# Designing a minibinder for a MarR family regulator

The target is a MarR family transcriptional regulator from Pseudomonadota.

Target sequence: MQIETFFPYRLAVTAEAFSRQLVAVYGREYGLSREEWRLLFLLEDAGSLNSLELSNRTSLDKVQVSRAAARLEGKGLITREILDSDRRLRDFTITPAGEALFLRAFRDVERRAAEILGAMDPDDLAAFERGVAALDQAMARVTQPGSGRGAAFPRPRGAAGAG

Starting binder sequence: SRRERLEEQLRRARRAFREFSRVASRVLRALRELNESGGSPEEARRLRRRLLKKFFQSEGDMEEFVRAVREAAQ

Backbone model:
């Protein structure tokens, strides 16, 4: 099988390309690396998280988390505190400045995402959204014990075309 | 080895995609139901924001897989 037609690779390439569009928004205008963005994003949502939770949720290793957290702290966007219950853990909390910056940046990121999706033919966007749901359903059927009949992926019947 | 690295990155990318797809399926279903009931634009925005947040949680493993494939092709 050629790698270019391997479905999981095609998905990953598309996701990476979409991510690059969003990286440009928070990187250029707000000076955030991708790692910093991931930490700030999680901390804004949760208020505070410890270092283990950050590593688990970001798919970043401990070194990457430590570096990104140090940069965010140096910018005044987060604070850290050693937990009394476990001195090996850090509790990271978003600051008011960090929250304000994140909310501005996320608004701009949302706008760019909408611009990209808005550049798609509306029928194609709708078909893509249906395709995601259909794929999830198909995966659930294949892994469910005893299911005898999975509905196949609906074949597109002019999903890109006129009725 | 190079093959072992690619296989590990593929496993991580598949897991990230499954997690994203599960959330996306639920969000898209909720958006359809909201649209059919004449629901508020604010609720729809919250649902789309949840999907975008899950995208950011999942993208790292996708990116590492692409990088590993490109490095192996050199």

All structures and binding outcomes here are computed predictions, not measurements.

## Round 1: L10F/Q57L/D61T

Does L10F/Q57L/D61T make the binder–target association less stable? Yes, it is predicted to be less stable than with the parent sequence, the best design so far. The binder's L10 originally rests against target F6 and P8, its Q57 meets target F41, and its D61 hydrogen-bonds to target S59. The variant has no reliable modelled placement, so no single mutation can be blamed.

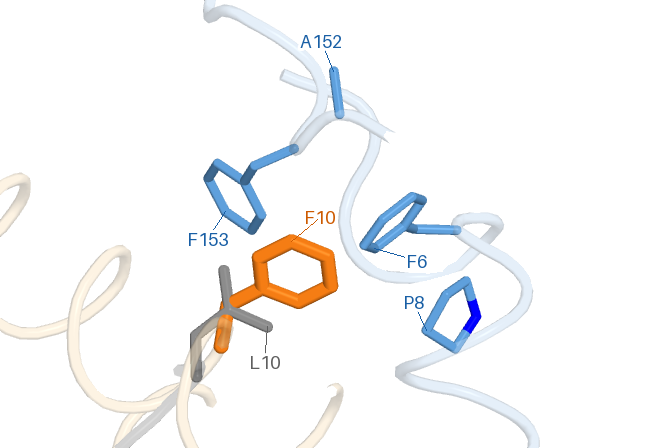
L10F near target F6 and P8, with the old side chain gray, the new one orange and target residues blue. Dashes in these pictures mark polar contacts in a single prediction; the description keeps to bonds found in a majority of the models.

## Round 2: R32M/E59R/E63L

Is R32M/E59R/E63L beneficial, detrimental or neutral? Strongly detrimental, by prediction. Binder R32 has no steady contact, but E59 pairs with target R38 and hydrogen-bonds to S19, while E63 pairs with target R34 and R38. The new placement is uncertain. Removing both acids and putting an arginine beside this positive patch is a plausible cause.

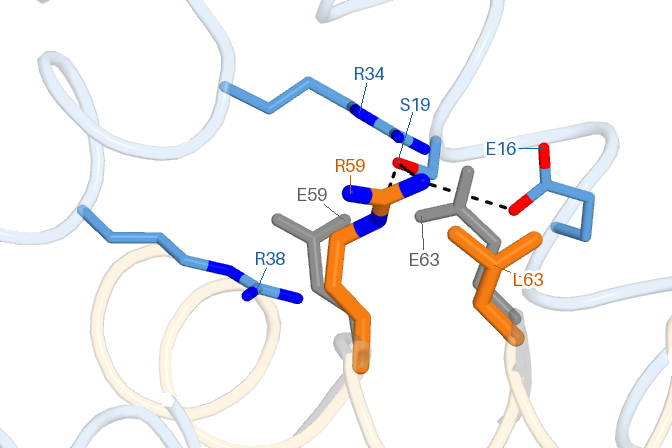
E59R and E63L with target E16, S19, R34 and R38.

## Round 3: R12E/S21K/R70A

Does R12E/S21K/R70A improve binding? No, a large regression is predicted. Binder R12 only grazes target S59, and binder S21 grazes target D136 and M139, whereas binder R70 forms a salt bridge with target E16. Alanine cannot keep that bridge, but without a dependable model of the complex, the three effects remain unresolved.

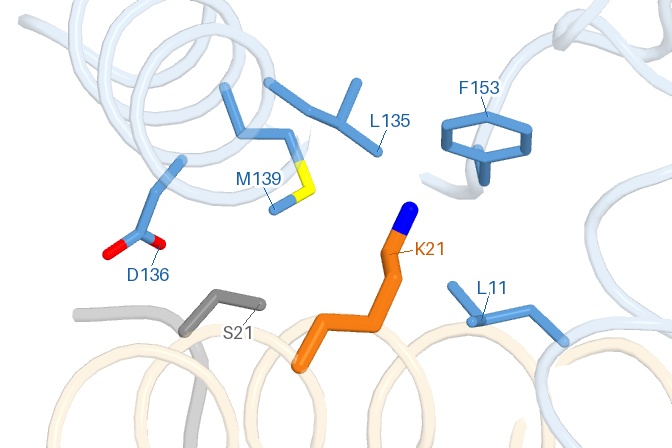
S21K with target L135, D136 and M139.

## Round 4: E59Y/R67W

Should we expect E59Y/R67W to boost binding? No, expect a steep decline. Binder R67 has no stable partner on the target, and the variant settles into no clear position. As in round 2, losing the acid at binder position 59, which engages target S19 and R38, may matter.

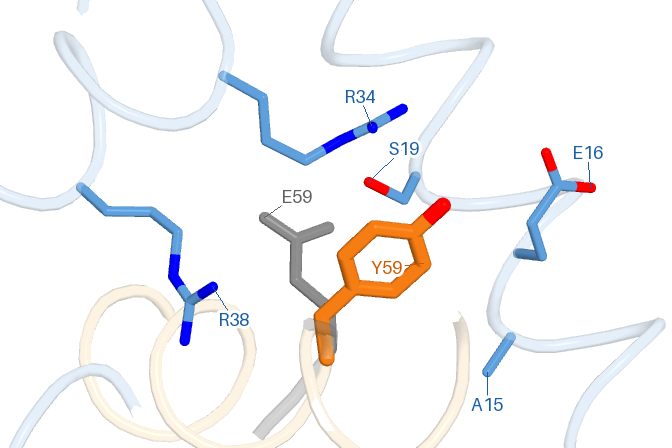
E59Y with target S19, R34 and R38.

## Round 5: K53L/F56A/D61N

Is K53L/F56A/D61N likely to gain or lose affinity? It is predicted to lose a great deal. In the parent sequence, F56 sits among target L22, W37, F41, F106 and V109, K53 pairs with target D45, and D61 bonds to target S59. No trustworthy arrangement emerges. Alanine would leave the hydrophobic pocket largely empty, though the other mutations may contribute.

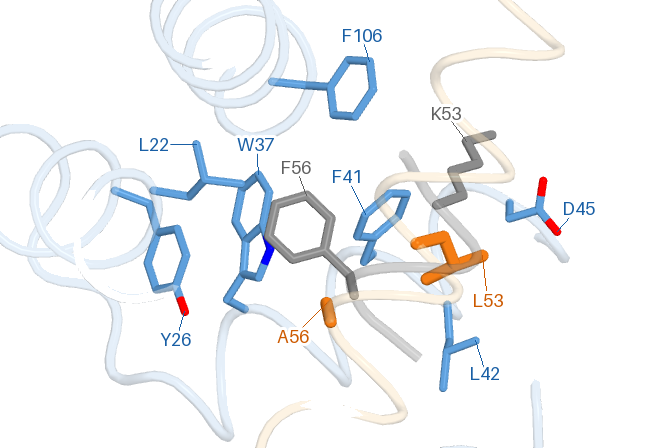
F56A and K53L with target L22, W37, F41, D45 and F106.

## Round 6: S21V

Does S21V make the association less stable? No, the modelled association becomes more stable. Serine at this site on binder helix 1 hardly reaches the target, but valine fits against target L135, D136 and M139. The added nonpolar contact apparently outweighs losing binder R22's backbone hydrogen bond to target D136 and binder K53's salt bridge with target D45. S21V joins the parent sequence.

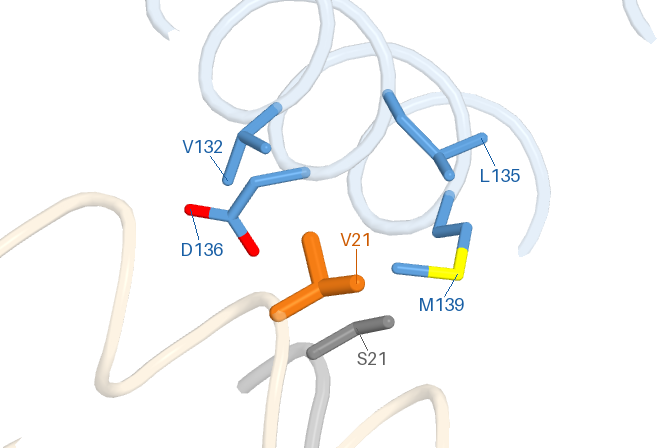
S21V with target V132, L135, D136 and M139.

## Round 7: L31F

Which label suits L31F: beneficial, detrimental or neutral? Detrimental, with a large predicted loss. Binder L31 has no steady target contact, while phenylalanine reaches target E110 and L117. The binder shifts, gaining contacts elsewhere but losing its hydrogen bonds from R12 to target S59 and from S25 to target D136. Extra contact need not mean a better fit.

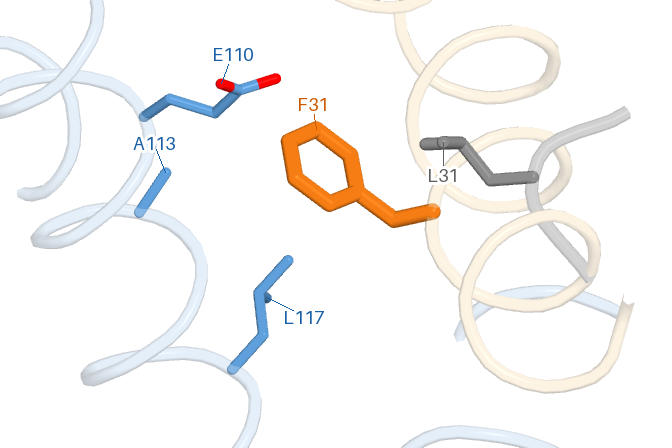
L31F with target E110, A113 and L117, the old binder overlaid on the new pose.

## Round 8: A24L/K53V

Is A24L/K53V an improvement in binding? No, it is computed to be much worse. Binder A24 just brushes target V132, and leucine there meets both F128 and V132. Valine at binder position 53 keeps lysine's contacts with target F41 and F106. The hydrogen bonds lost in round 7 disappear again, but the local contacts do not explain so large a drop.

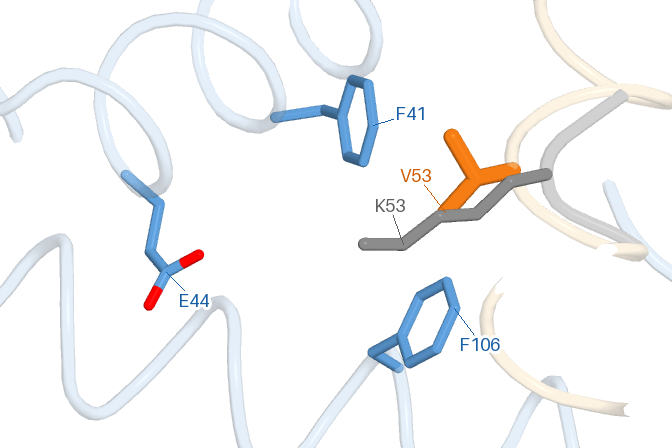
K53V with target F41, E44 and F106.

## Round 9: G60D/V66F

Should we expect a boost from G60D/V66F? No, a sharp decline is expected. Binder G60 lies at the edge of target R38, and binder V66 nestles against target Y9, A12 and V13. The variant cannot be placed with confidence. A ring may be too bulky at position 66, although the aspartate could also be responsible.

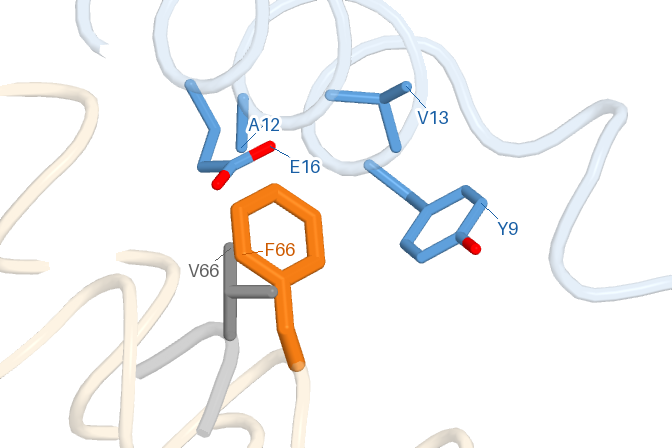
V66F with target Y9, A12, V13 and E16.

## Round 10: R14A/Q57M/M62R

Would R14A/Q57M/M62R gain or lose affinity? The prediction is a loss. Binder position 14 trades faint contact with target F6 and P8 for faint contact with F153. Binder M57 gives up glutamine's contact with target F41 and only skims target R57 and T58. Binder R62 keeps methionine's contact with target A15 but not A12. The whole binder moves, obscuring each mutation's share.

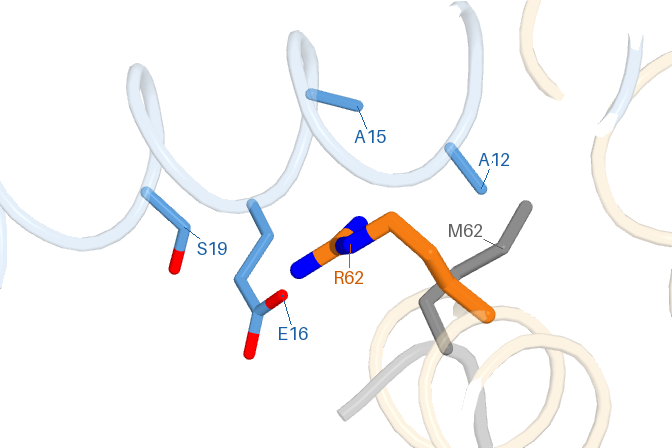
M62R with target A12, A15, E16 and S19.

## Round 11: R14A/L28A/F56W

Does R14A/L28A/F56W destabilize the association? Yes, it becomes far less stable in the prediction, with no well-defined binding position. Binder R14 contributes little contact, but L28 leans on target E129 and V132, and F56 fills the pocket by target L22 and W37. Alanine may leave a gap at the former site, and tryptophan may crowd the latter.

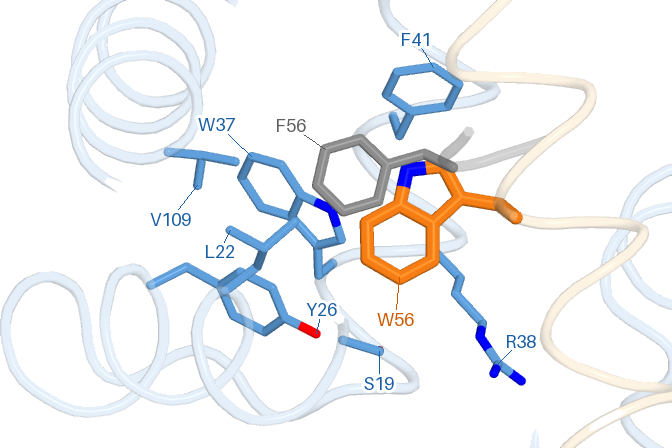
F56W with target L22, W37, F41 and V109.

## Round 12: Q57M/G60P/V69I

Is Q57M/G60P/V69I best called beneficial, detrimental or neutral? Beneficial, according to the prediction. Where binder Q57 meets only target F41, methionine spans target R38, F41, L42 and T58. Proline at binder position 60 turns a glancing contact with target R38 into a close fit against R38 and S59. At binder position 69, isoleucine keeps target Y9 and exchanges I3 for F6. Binder R49 also gains a salt bridge with target E44.

Fuller nonpolar packing probably helps, but the credit belongs to the set, since Q57M also appears in the round 10 loss. All three mutations enter the parent sequence.

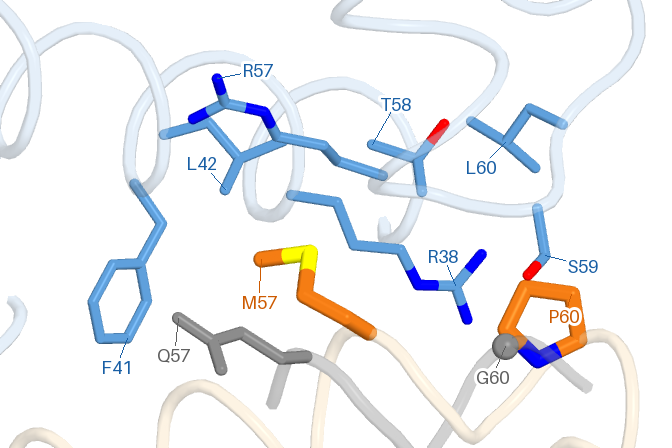
Q57M and G60P with target R38, F41, L42, T58 and S59.

## Round 13: M62R

Does M62R represent an improvement in binding? No, it is a major predicted regression. In the current parent sequence, M62 lies only lightly against target A12 and E16, yet arginine leaves the binder without a reliable placement. A long, charged side chain may be hard to accommodate facing this alanine-bearing stretch of target helix.

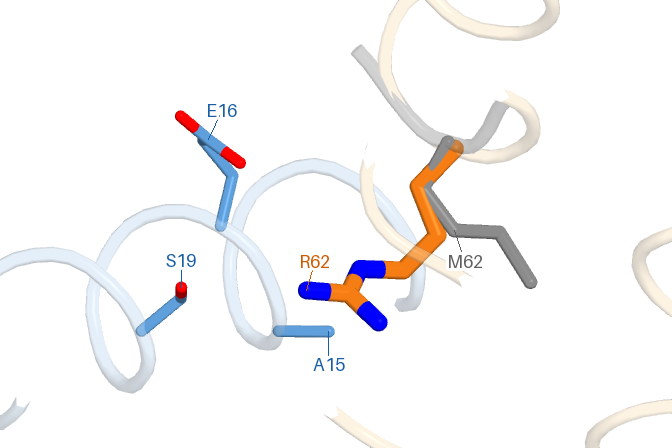
M62R with target A15, E16 and S19.

## Round 14: K53L/F56L/E63D

Is a boost in binding likely from K53L/F56L/E63D? No, expect a large decline. Binder L56 retains only target L22 from phenylalanine's pocket. Binder L53 touches target F41 and F106 but cannot form the salt bridge with D45 that lysine makes in the parent sequence. The shorter binder D63 loses glutamate's bridge to target R34 and sits near the like-charged E16. Each mutation plausibly costs something.

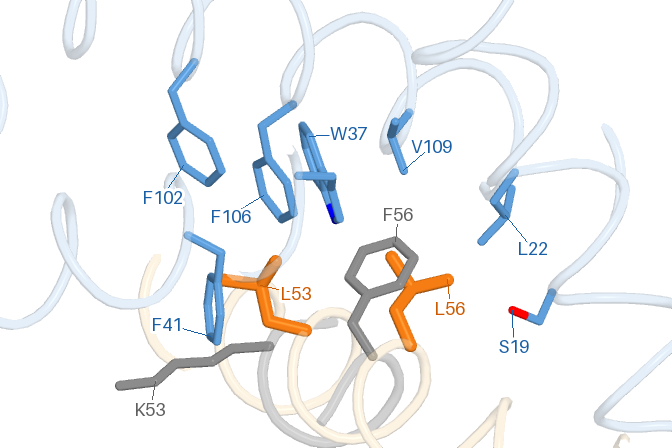
F56L and K53L with target L22, W37, F41, F106 and V109.

## Round 15: L31F/M62R

Does L31F/M62R stand to gain or lose affinity? A heavy loss is predicted. Binder position 31 has no steady target contact before or after. Binder R62 replaces methionine's light contacts with a hydrogen bond to target S19, while binder R49 loses its bridge to target D45. Each mutation is unfavorable alone, and the new bond does not rescue the pair.

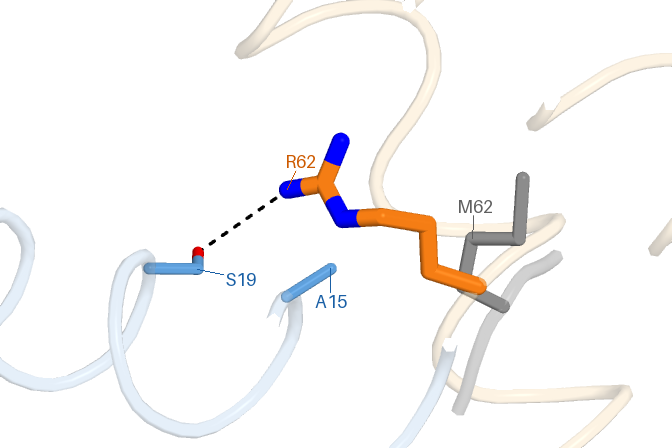
M62R with target A15 and S19.

## Round 16: R14A

Does R14A make the association less stable? No, predicted stability is about the same. Binder R14 has no persistent target contact, and alanine's new contact with target F153 brings no evident benefit. This suggests that R14A is not the main problem in rounds 10 and 11. The parent sequence keeps R14.

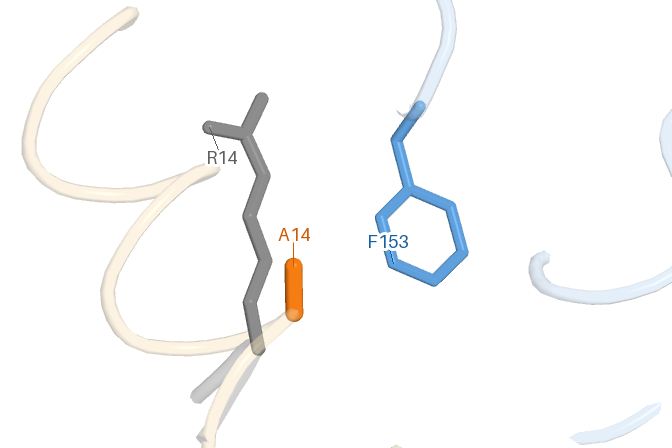
R14A with target F153.

## Round 17: F56W/V66Y

How should F56W/V66Y be labelled: beneficial, detrimental or neutral? Severely detrimental in the prediction, which finds no convincing placement. Binder F56 already fits among target L22, W37, F41 and V109, and binder V66 lies against target A12, V13 and E16. Both sites receive larger side chains, so crowding is plausible, echoing rounds 9 and 11 without isolating either mutation.

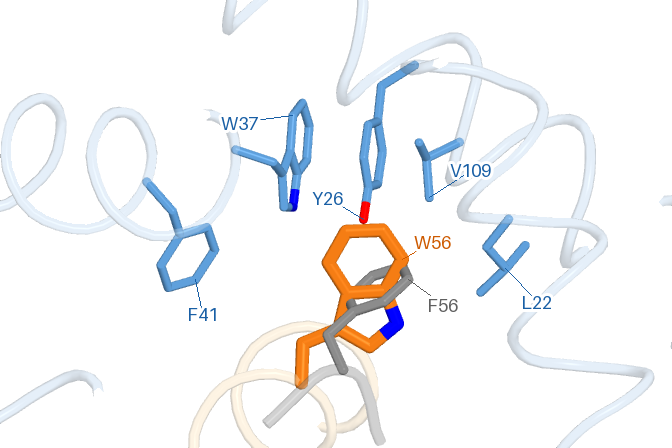
F56W with target L22, Y26, W37, F41 and V109.

## Round 18: N35R/V66I

Does N35R/V66I improve binding to the target? Yes, an improvement is predicted. Binder position 35 makes no steady target contact with either side chain. Binder I66 keeps valine's contacts with target A12, V13 and E16, and binder M62 now settles against target A12. One extra carbon may tighten the fit, though an indirect effect of N35R is possible. Both mutations are carried forward.

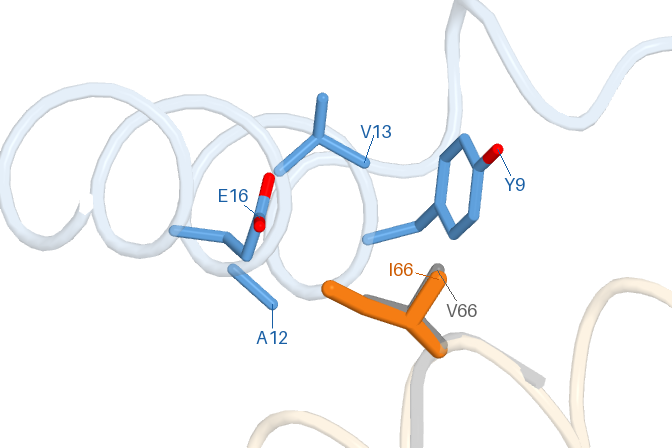
V66I with target Y9, A12, V13 and E16.

## Round 19: A16N/L31F

Should we expect A16N/L31F to boost binding? No, expect a steep fall. Binder position 16 stays clear of the target, while F31, unlike leucine, reaches target L117. The binder shifts, and its R32 gains a salt bridge with target E129, but its F17, S25 and F55 lose contact with target L135, D136 and A15, respectively. As in round 7, the ring may disturb how the binder sits.

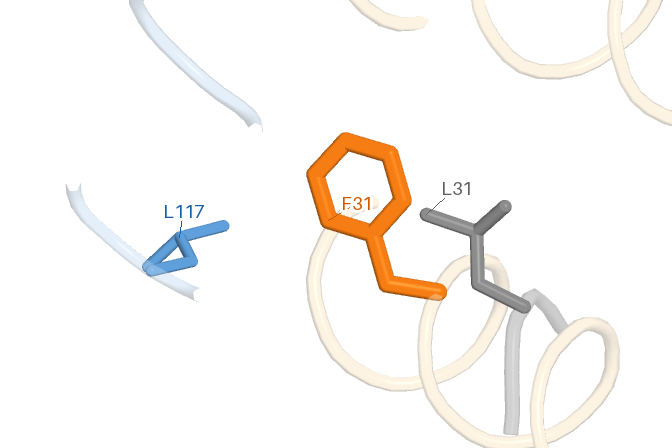
L31F with target L117, the old binder overlaid on the new pose.

## The best design and what the target favors

The best design comes from round 18 and carries S21V/N35R/Q57M/G60P/V66I/V69I. It is predicted to bind far better than the starting design, with a confidently modelled interface.

Final binder sequence: SRRERLEEQLRRARRAFREFVRVASRVLRALRELRESGGSPEEARRLRRRLLKKFFMSEPDMEEFIRAIREAAQ

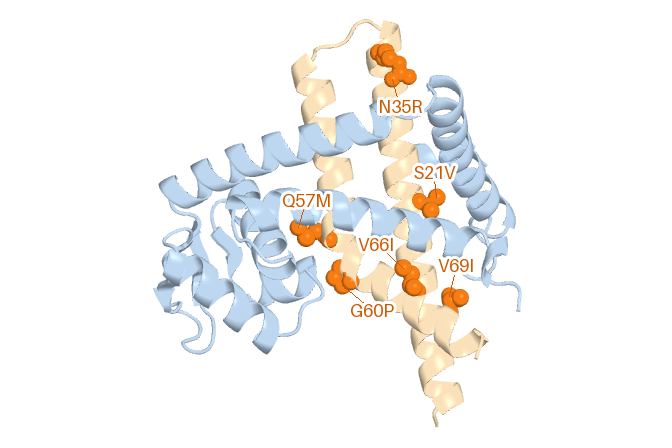
The final complex, with the target pale blue, the binder pale orange and side chains that differ from the start as orange spheres.

The predictions favor a hydrophobic center on binder helix 2, with F56 in the pocket of target L22, W37, F41 and V109, flanked by binder L52 and F55. Medium-sized nonpolar side chains extend it: binder M57 and P60 by target R38, and binder M62, I66 and I69 along the target's N-terminal region. On binder helix 1, F17, V21 and L28 cover a surface that includes target L11, V132, L135 and M139, with valine at position 21 the one gain shown in isolation.

Around this center, the predictions favor complementary charges: binder E59 and E63 facing target R34 and R38, and binder R49 and K53 facing the acidic patch of target E44 and D45.

They disfavor phenylalanine at binder position 31 and arginine at 62, each tested alone. Evidence from combined mutations also argues against resizing F56, placing an aromatic ring at 66, and removing or shortening the glutamates at 59 and 63.